The binder covers a mostly helical surface of an SCP2 domain-containing protein from Mycobacteriaceae, where arginines and lysines lie among aromatic side chains and a methionine. It is a minibinder of 81 residues that meets this surface with its first two helices.

The target sequence: MTTIDDLMRRAAKMIAEDPEQARKFGGIYKFALDGEGGRTFIVDFTDDPRVTDGDGKAQCTISMTASDFIDVVEGRAGPRSLFFKGRLSISGDWRLAMRMRKLNKVMGGGHD

The starting binder: SINAFAQGIFDALMGILREIARQIKEGPRLGDKERRELLEDFREFAREMFAEQVKFLKGKGVSEAKVAELTRDFERFMAAN

Predicted starting complex, target first:
């Protein structure tokens, strides 16, 4: 069973393996995940890319349940559908949200 | 009425799309090439969101005529952005 901890570790590993690729996302993103197994964490894609557990400053906040987030990452749910249904929300710098979407499409991932 | 429902959902989507366009055109820290690329991404995003909304509205029984009206308004917005 995939947990938010598993996904955070995977993101940190991917960042560590190729920080230059990570910087292409640009900006500082907050994932505010609620519901069972939910948590808030920060993914900083600027000069020193990293994943930080807990709340913090961010330019773009993406909110949904932890369950929906896992479904998106594993390809079982589409972020557009969740957004239209009001289950995924975005606040702050929408340019960063669109950049993450574009990079995910190019790479074939289902991640936000 | 069902037309008022459809109009309200469309207006909500358009409010979000207008804000995104504003952020791309007026936001700091963008070069001309990056801005053009974000606008193209925005257009793709907007078309996908509107297509999803049309699918939803048709599923709720919104008439072809009302959908056509909203589609014309959406295309005018896209042409301006």
């Amino acid at each position: 069973m995939t947990t938010i901890d598993d996904l955070m570790r995977r993101a940190a590993k991917m960042i560590a393996e190729d920080p230059e690729q990570a910087r292409k996302f640009g900006g500082i993103y907050k994932f505010a995940l609620d519901g069972e197994g939910g948590r808030t964490f920060i993914v900083d894609f600027t000069d020193d890319p990293r994943v930080t557990d807990g709340d913090g400053k961010a330019q773009c906040t993406i909110s949904m349940t932890a369950s929906d987030f896992i479904d998106v990452v594993e390809g079982r749910a589409g972020p557009r559908s969740l957004f239209f249904k009001g289950r995924l929300s975005i606040s702050g710098d929408w340019r960063l949200a669109m950049r993450m979407r574009k990079l995910n499409k190019v790479m074939g991932g289902g991640h936000d | 009425s069902i037309n008022a429902f459809a109009q309200g959902i469309f207006d909500a989507l358009m409010g979000i799309l207008r804000e995104i366009a504003r952020q791309i055109k007026e936001g700091p820290r963008l070069g001309d090439k990056e801005r053009r690329e974000l606008l193209e991404d925005f257009r793709e995003f907007a078309r996908e969101m509107f297509a999803e909304q049309v699918k939803f509205l048709k599923g709720k029984g919104v008439s072809e005529a009302k959908v056509a009206e909203l589609t014309r308004d959406f295309e005018r917005f896209m042409a301006a952005n």

Nothing here is measured: the structures are predictions, and every judgment about binding is inferred from them. Each round edits the running best, initially the starting binder, and is compared with it.

## Round 1

What comes of pairing G to S at position 27 with E to W at position 52? The binder's G27, in the loop between the helices, grazes target R95, while E52 in helix 2 rests against target F84.

The pair is predicted to be harmful and is dropped. The variant cannot be placed reliably on the target. Tryptophan may be too bulky for its site, but neither edit can be blamed separately.

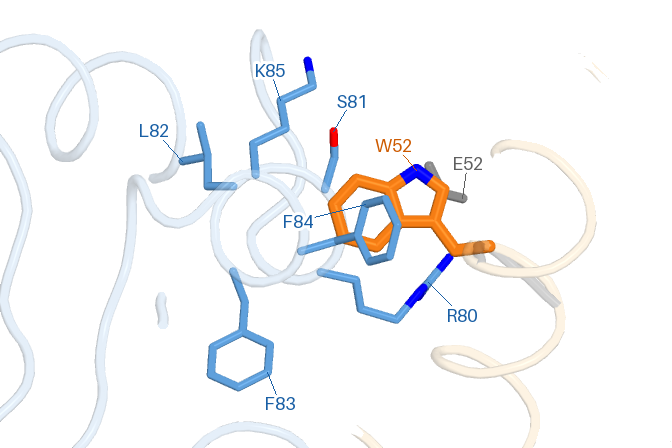
E to W at position 52, laid onto the earlier pose, with the old side chain gray, the new one orange and target residues including R80, S81 and F84 blue. Here and below, any dashes link polar atoms that lie close in one sampled model; the discussion ignores those that don't recur across predictions.

## Round 2

Does E to Q at position 19 matter? E19 sits in helix 1 and has no consistent contact with the target.

The edit is predicted to be harmless but brings no advantage, so the running best stands. Glutamine finds no partner either, which suggests that this charge matters little to the interface.

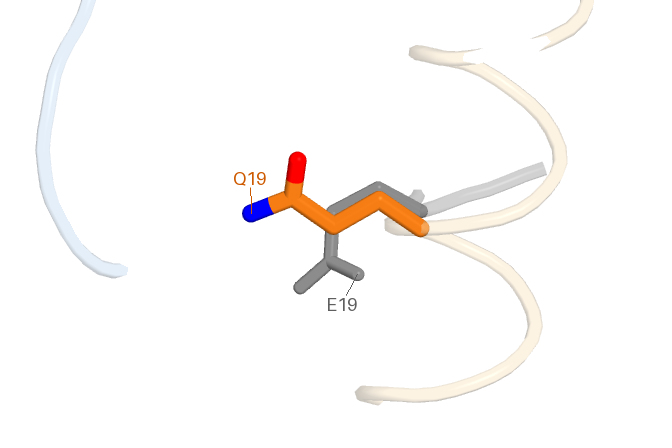
E to Q at position 19, with no target residue near enough to be drawn.

## Round 3

How does Q to L at position 23 fare? From helix 1, Q23 forms hydrogen bonds to the backbone of target G92 and W94.

It is inferior by the score, and glutamine stays. No dependable binding arrangement emerges. Leucine's side chain cannot form hydrogen bonds, and a greasy group may be a poor neighbour for this polar stretch of backbone.

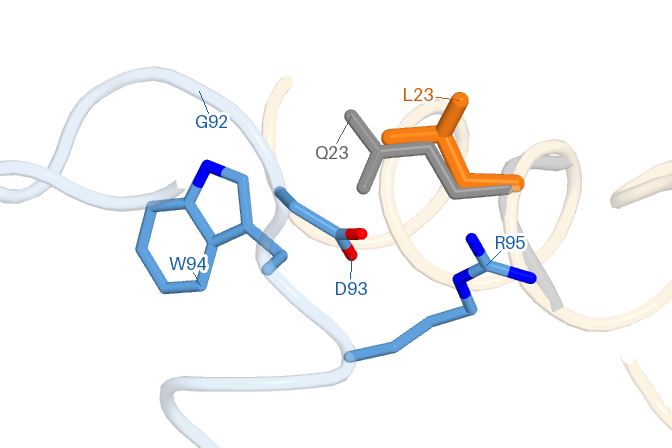
Q to L at position 23, laid onto the earlier pose beside target G92, D93, W94 and R95.

## Round 4

What does E to W at position 48 do? E48 in helix 2 makes salt bridges with target R80, R101 and K105.

The result is a predicted loss, and the edit is set aside. The variant's placement is uncertain. A large neutral ring probably suits this cluster of positive charges less well than a carboxylate does.

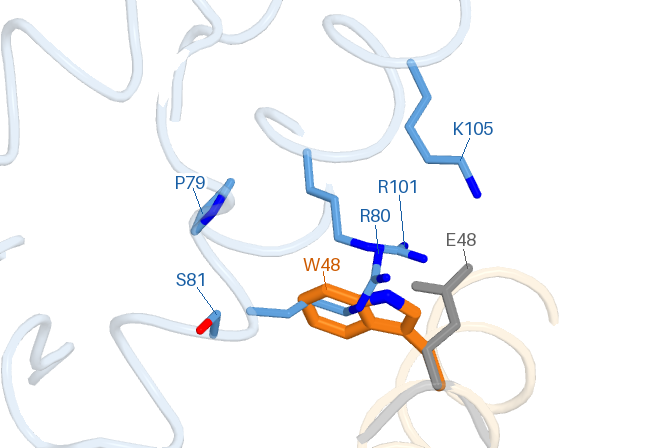
E to W at position 48, laid onto the earlier pose near target R80, R101 and K105.

## Round 5

How does the loop take P to D at position 28? P28 only brushes target R95.

The edit is predicted to be damaging, so proline remains. With no trustworthy model of the complex, contacts cannot explain the result. Proline's rigidity may help shape the loop.

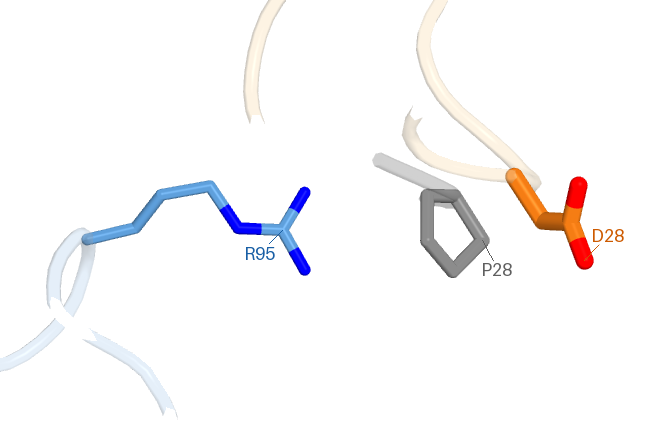
P to D at position 28, shown with target R95.

## Round 6

What follows from G to D at position 27? This loop glycine has no side chain and makes only glancing contact with target R95.

The edit is predicted to be advantageous, and the variant becomes the running best. D27 forms a salt bridge with target R95, a likely source of the gain. Elsewhere, binder D41 gains a salt bridge to target R101, and binder E52 and F56 settle against target S81 and K85, respectively. Binder I20 loses touch with target M98, and binder Q23 gives up its hydrogen bonds to the target backbone, so those bonds appear dispensable here.

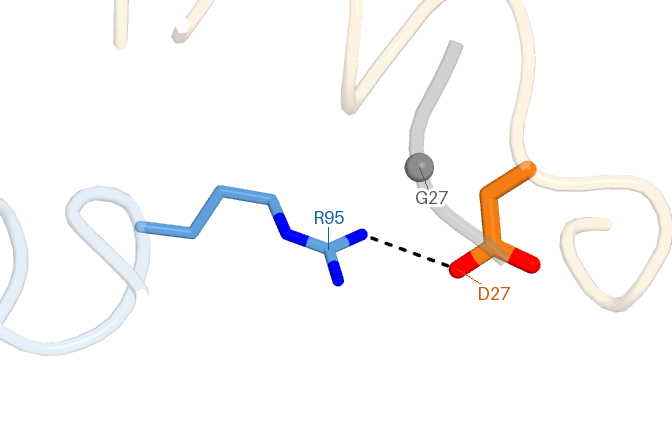
G to D at position 27, shown with target R95.

## Round 7

What is the effect of I to D at position 20? I20 in helix 1 lies against target W94.

This is a large predicted loss, and the edit is discarded. The binder has no convincing placement. Pressing a charge against the tryptophan ring probably sacrifices nonpolar contact and strips water from the carboxylate without enough compensation.

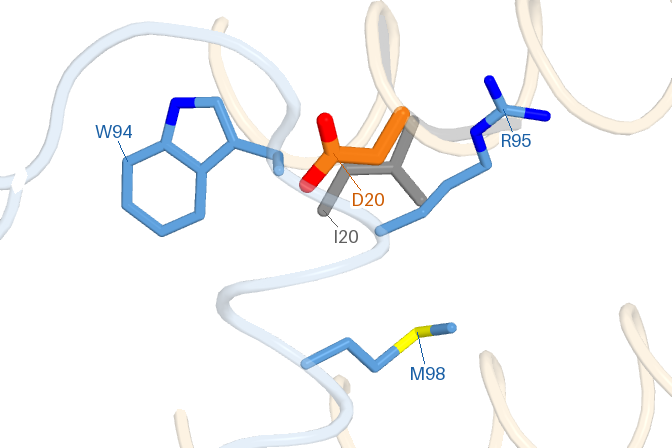
I to D at position 20, laid onto the earlier pose beside target W94, R95 and M98.

## Round 8

Where does L to E at position 38 lead? In the running best, L38 of helix 2 just grazes target M98.

The variant is far superior by the score and takes over as the running best. E38 forms salt bridges with target R95 and R99, and binder I20 regains contact with target M98. The likely explanation is that a little-used nonpolar side chain gives way to an acid within reach of both arginines.

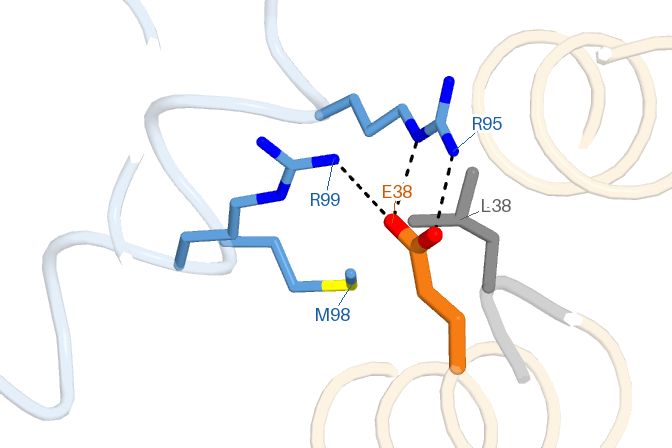
L to E at position 38, with target R95, M98 and R99.

## Round 9

How does F to V at position 45 compare? F45 in helix 2 nestles against target W94, M98 and R101.

Valine is predicted to be very harmful and is not kept. No reliable complex is modelled. The side chain is still hydrophobic, but presumably too short to fill the space that the ring occupies.

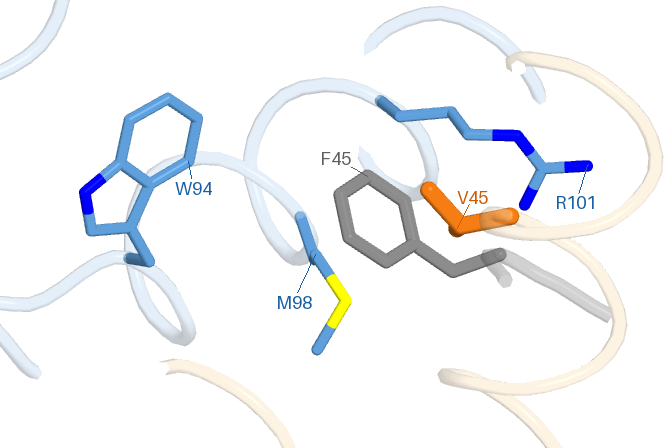
F to V at position 45, with target W94, M98 and R101.

## Round 10

And what of F to D at position 45? The same ring is replaced, with its contacts to target W94, M98 and R101.

This variant is far inferior by the score, and F45 stays. Its position on the target is unresolved. Although target R101 is nearby, a possible salt bridge seems a poor exchange for covering the target's tryptophan and methionine.

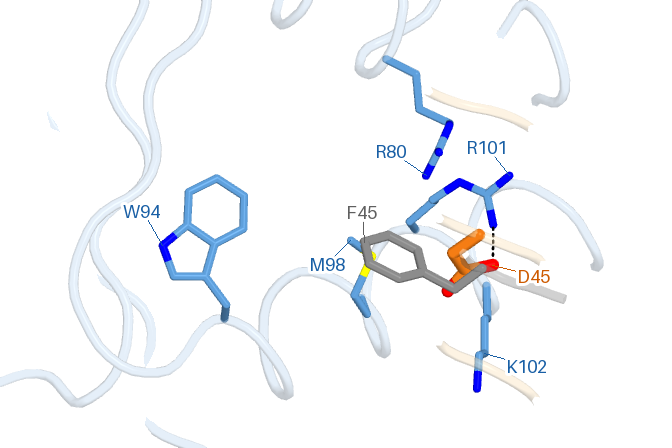
F to D at position 45, with target residues including W94, M98 and R101.

## Round 11

What happens with F to H at position 10 plus I to V at position 20? Both lie in helix 1, where F10 has no lasting target contact and I20 now touches target W94, R95 and M98.

The pair is predicted to be helpful, and both edits enter the running best. H10 likewise has no lasting contact, while V20 keeps target W94 and R95 but loses M98. Binder I9 now meets target F84, and binder D27 adds close packing against target R95. Valine appears to preserve enough nonpolar contact, though the gain cannot be assigned to either edit.

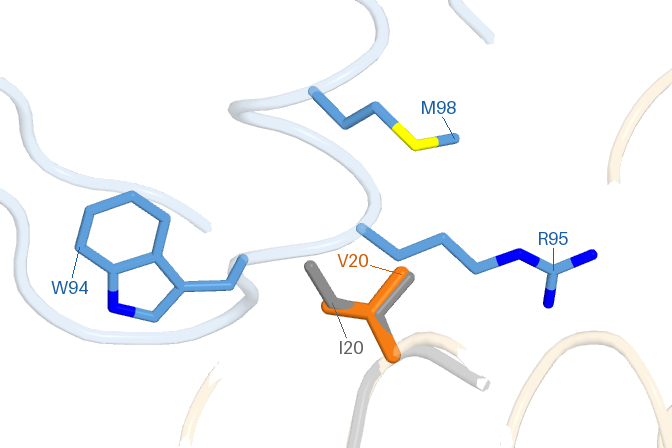
I to V at position 20, with target W94, R95 and M98.

## Round 12

How do E to Y at position 38 and F to Y at position 45 work together? In helix 2, E38 bridges target R95 and R99 and touches M98, while F45 contacts target W94, M98 and R101.

Together they are predicted to be highly damaging, and neither is retained. Y38 has no stable contact, and Y45 keeps target M98 and R101 but loses W94. Binder V20 and D27 stop packing against target R95, and a backbone hydrogen bond between binder D41 and target R101 disappears. Both the missing salt bridges and the added hydroxyl at position 45 could contribute.

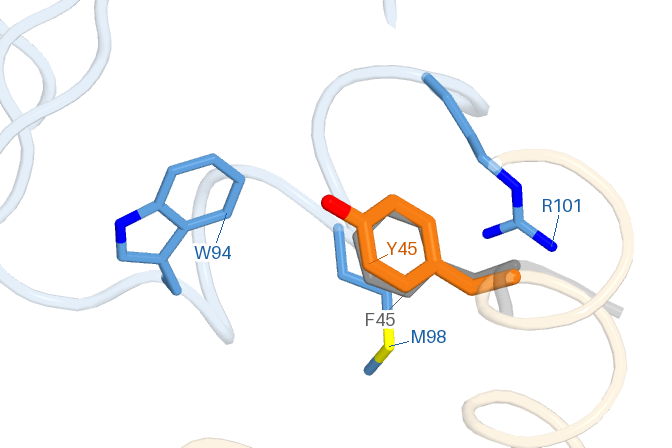
F to Y at position 45, with target W94, M98 and R101.

## Round 13

What results from E to A at position 38 alongside E to D at position 52? Within helix 2, E38 pairs with target R95 and R99 and touches M98, while E52 lies against target R80, S81 and F84.

The predicted loss is large, leaving the running best unchanged. A38 makes no consistent contact. D52 keeps target R80 and F84, adds a salt bridge to R80 and loses S81. Binder Q23 now packs against target R95 as V20 and D27 cease to, and binder E48 comes close to the similarly charged target D112. Losing the E38 bridges plausibly outweighs the new one, although the edits are not tested separately.

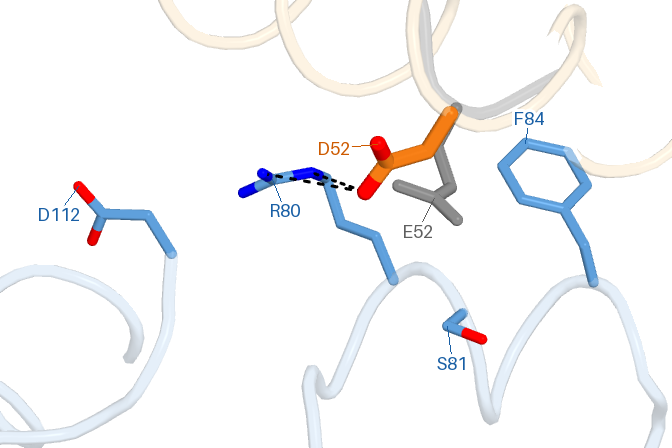
E to D at position 52, with target R80, S81, F84 and D112.

## Round 14

How does helix 2 respond to R to E at position 43 with M to R at position 49? R43 has no regular target partner, whereas M49 sits among target R80, F83, F84 and W94.

The combination is far inferior by the score and is dropped. No credible bound arrangement is found. An arginine among aromatic rings and beside target R80 is the likelier cause, but the charge reversal at position 43 may also matter.

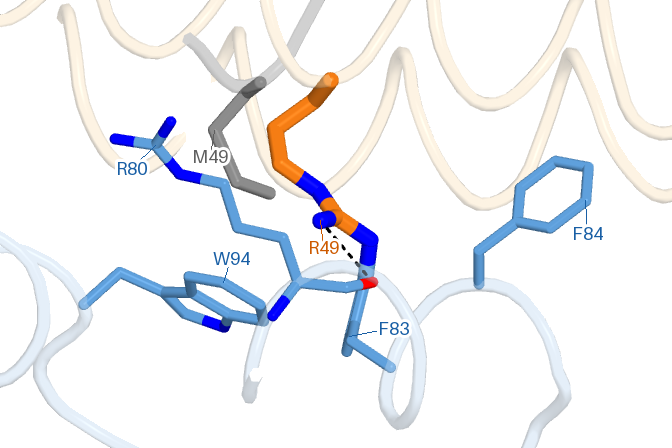
M to R at position 49, with target R80, F83, F84 and W94.

## Round 15

What do E to Y at position 38 and E to L at position 44 bring? Both acids sit in helix 2, with E38 bridging target R95 and R99 and touching M98, and E44 bridging target R101.

They bring a predicted loss, so both glutamates stay. Y38 rests on target M98 alone, and L44 scarcely reaches target R101. Packing against target R95 passes from binder V20 and D27 to Q23, and the backbone hydrogen bond between binder D41 and target R101 is lost. Removing charge pairs probably accounts for the decline, with each edit's share unknown.

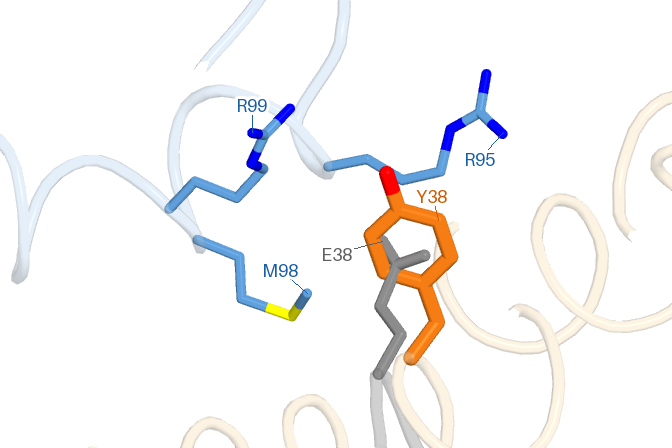
E to Y at position 38, with target R95, M98 and R99.

## Round 16

What changes with L to W at position 30? This loop leucine lightly touches target R95.

The edit is predicted to be tolerated, ranking about level with the running best, and is not adopted. W30 only skims target R95 and R99, so its extra bulk seems to add little useful contact.

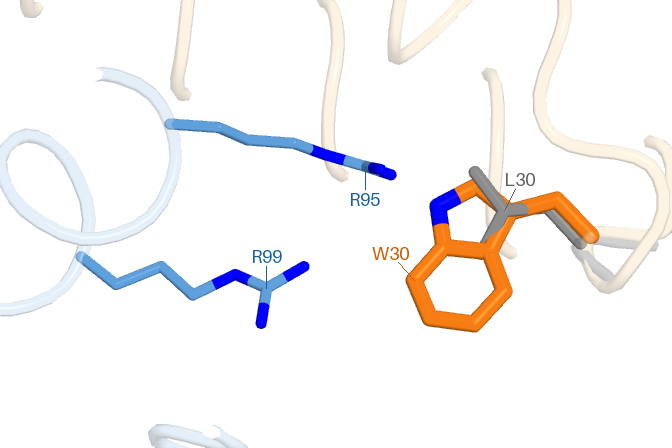
L to W at position 30, with target R95 and R99.

## What the target wants

The best design overall comes from round 11. It carries F to H at position 10, I to V at position 20, G to D at position 27 and L to E at position 38. It is far superior to the start by the score, and its interface is predicted with confidence.

Its sequence: SINAFAQGIHDALMGILREVARQIKEDPRLGDKERREELEDFREFAREMFAEQVKFLKGKGVSEAKVAELTRDFERFMAAN

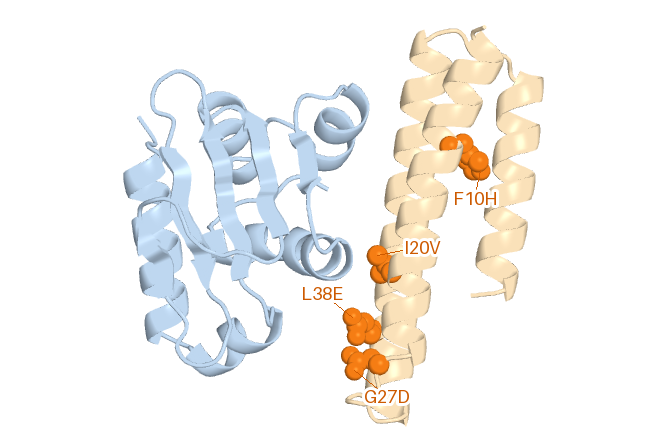
The whole final complex, with the target pale blue, the binder pale orange and side chains that differ from the start as orange spheres.

The predictions favor a nonpolar centre bordered by acids. In the centre, binder F45 and M49 together cover target F83, F84, W94 and M98, supported by binder I9, I16, V20, F42 and F56. Position 45 does best with phenylalanine among the residues tried, and position 20 suits a branched hydrophobic side chain, either isoleucine or valine.

At the border, they favor carboxylates that reach the target's positive charges: binder D27 to R95, E38 to R95 and R99, D41 to R101 and K102, E44 to R101, and E48 to R80 and R101. Single edits support positions 27, 38 and 48 most directly.

The predictions argue against putting charge in the centre, shrinking binder F45, or trading the bridging acids for neutral side chains. They also prefer glutamine to leucine at position 23 and proline to aspartate at position 28. Placement matters as much as charge, since the aspartate that is predicted to help at position 27 is predicted to harm one residue further along.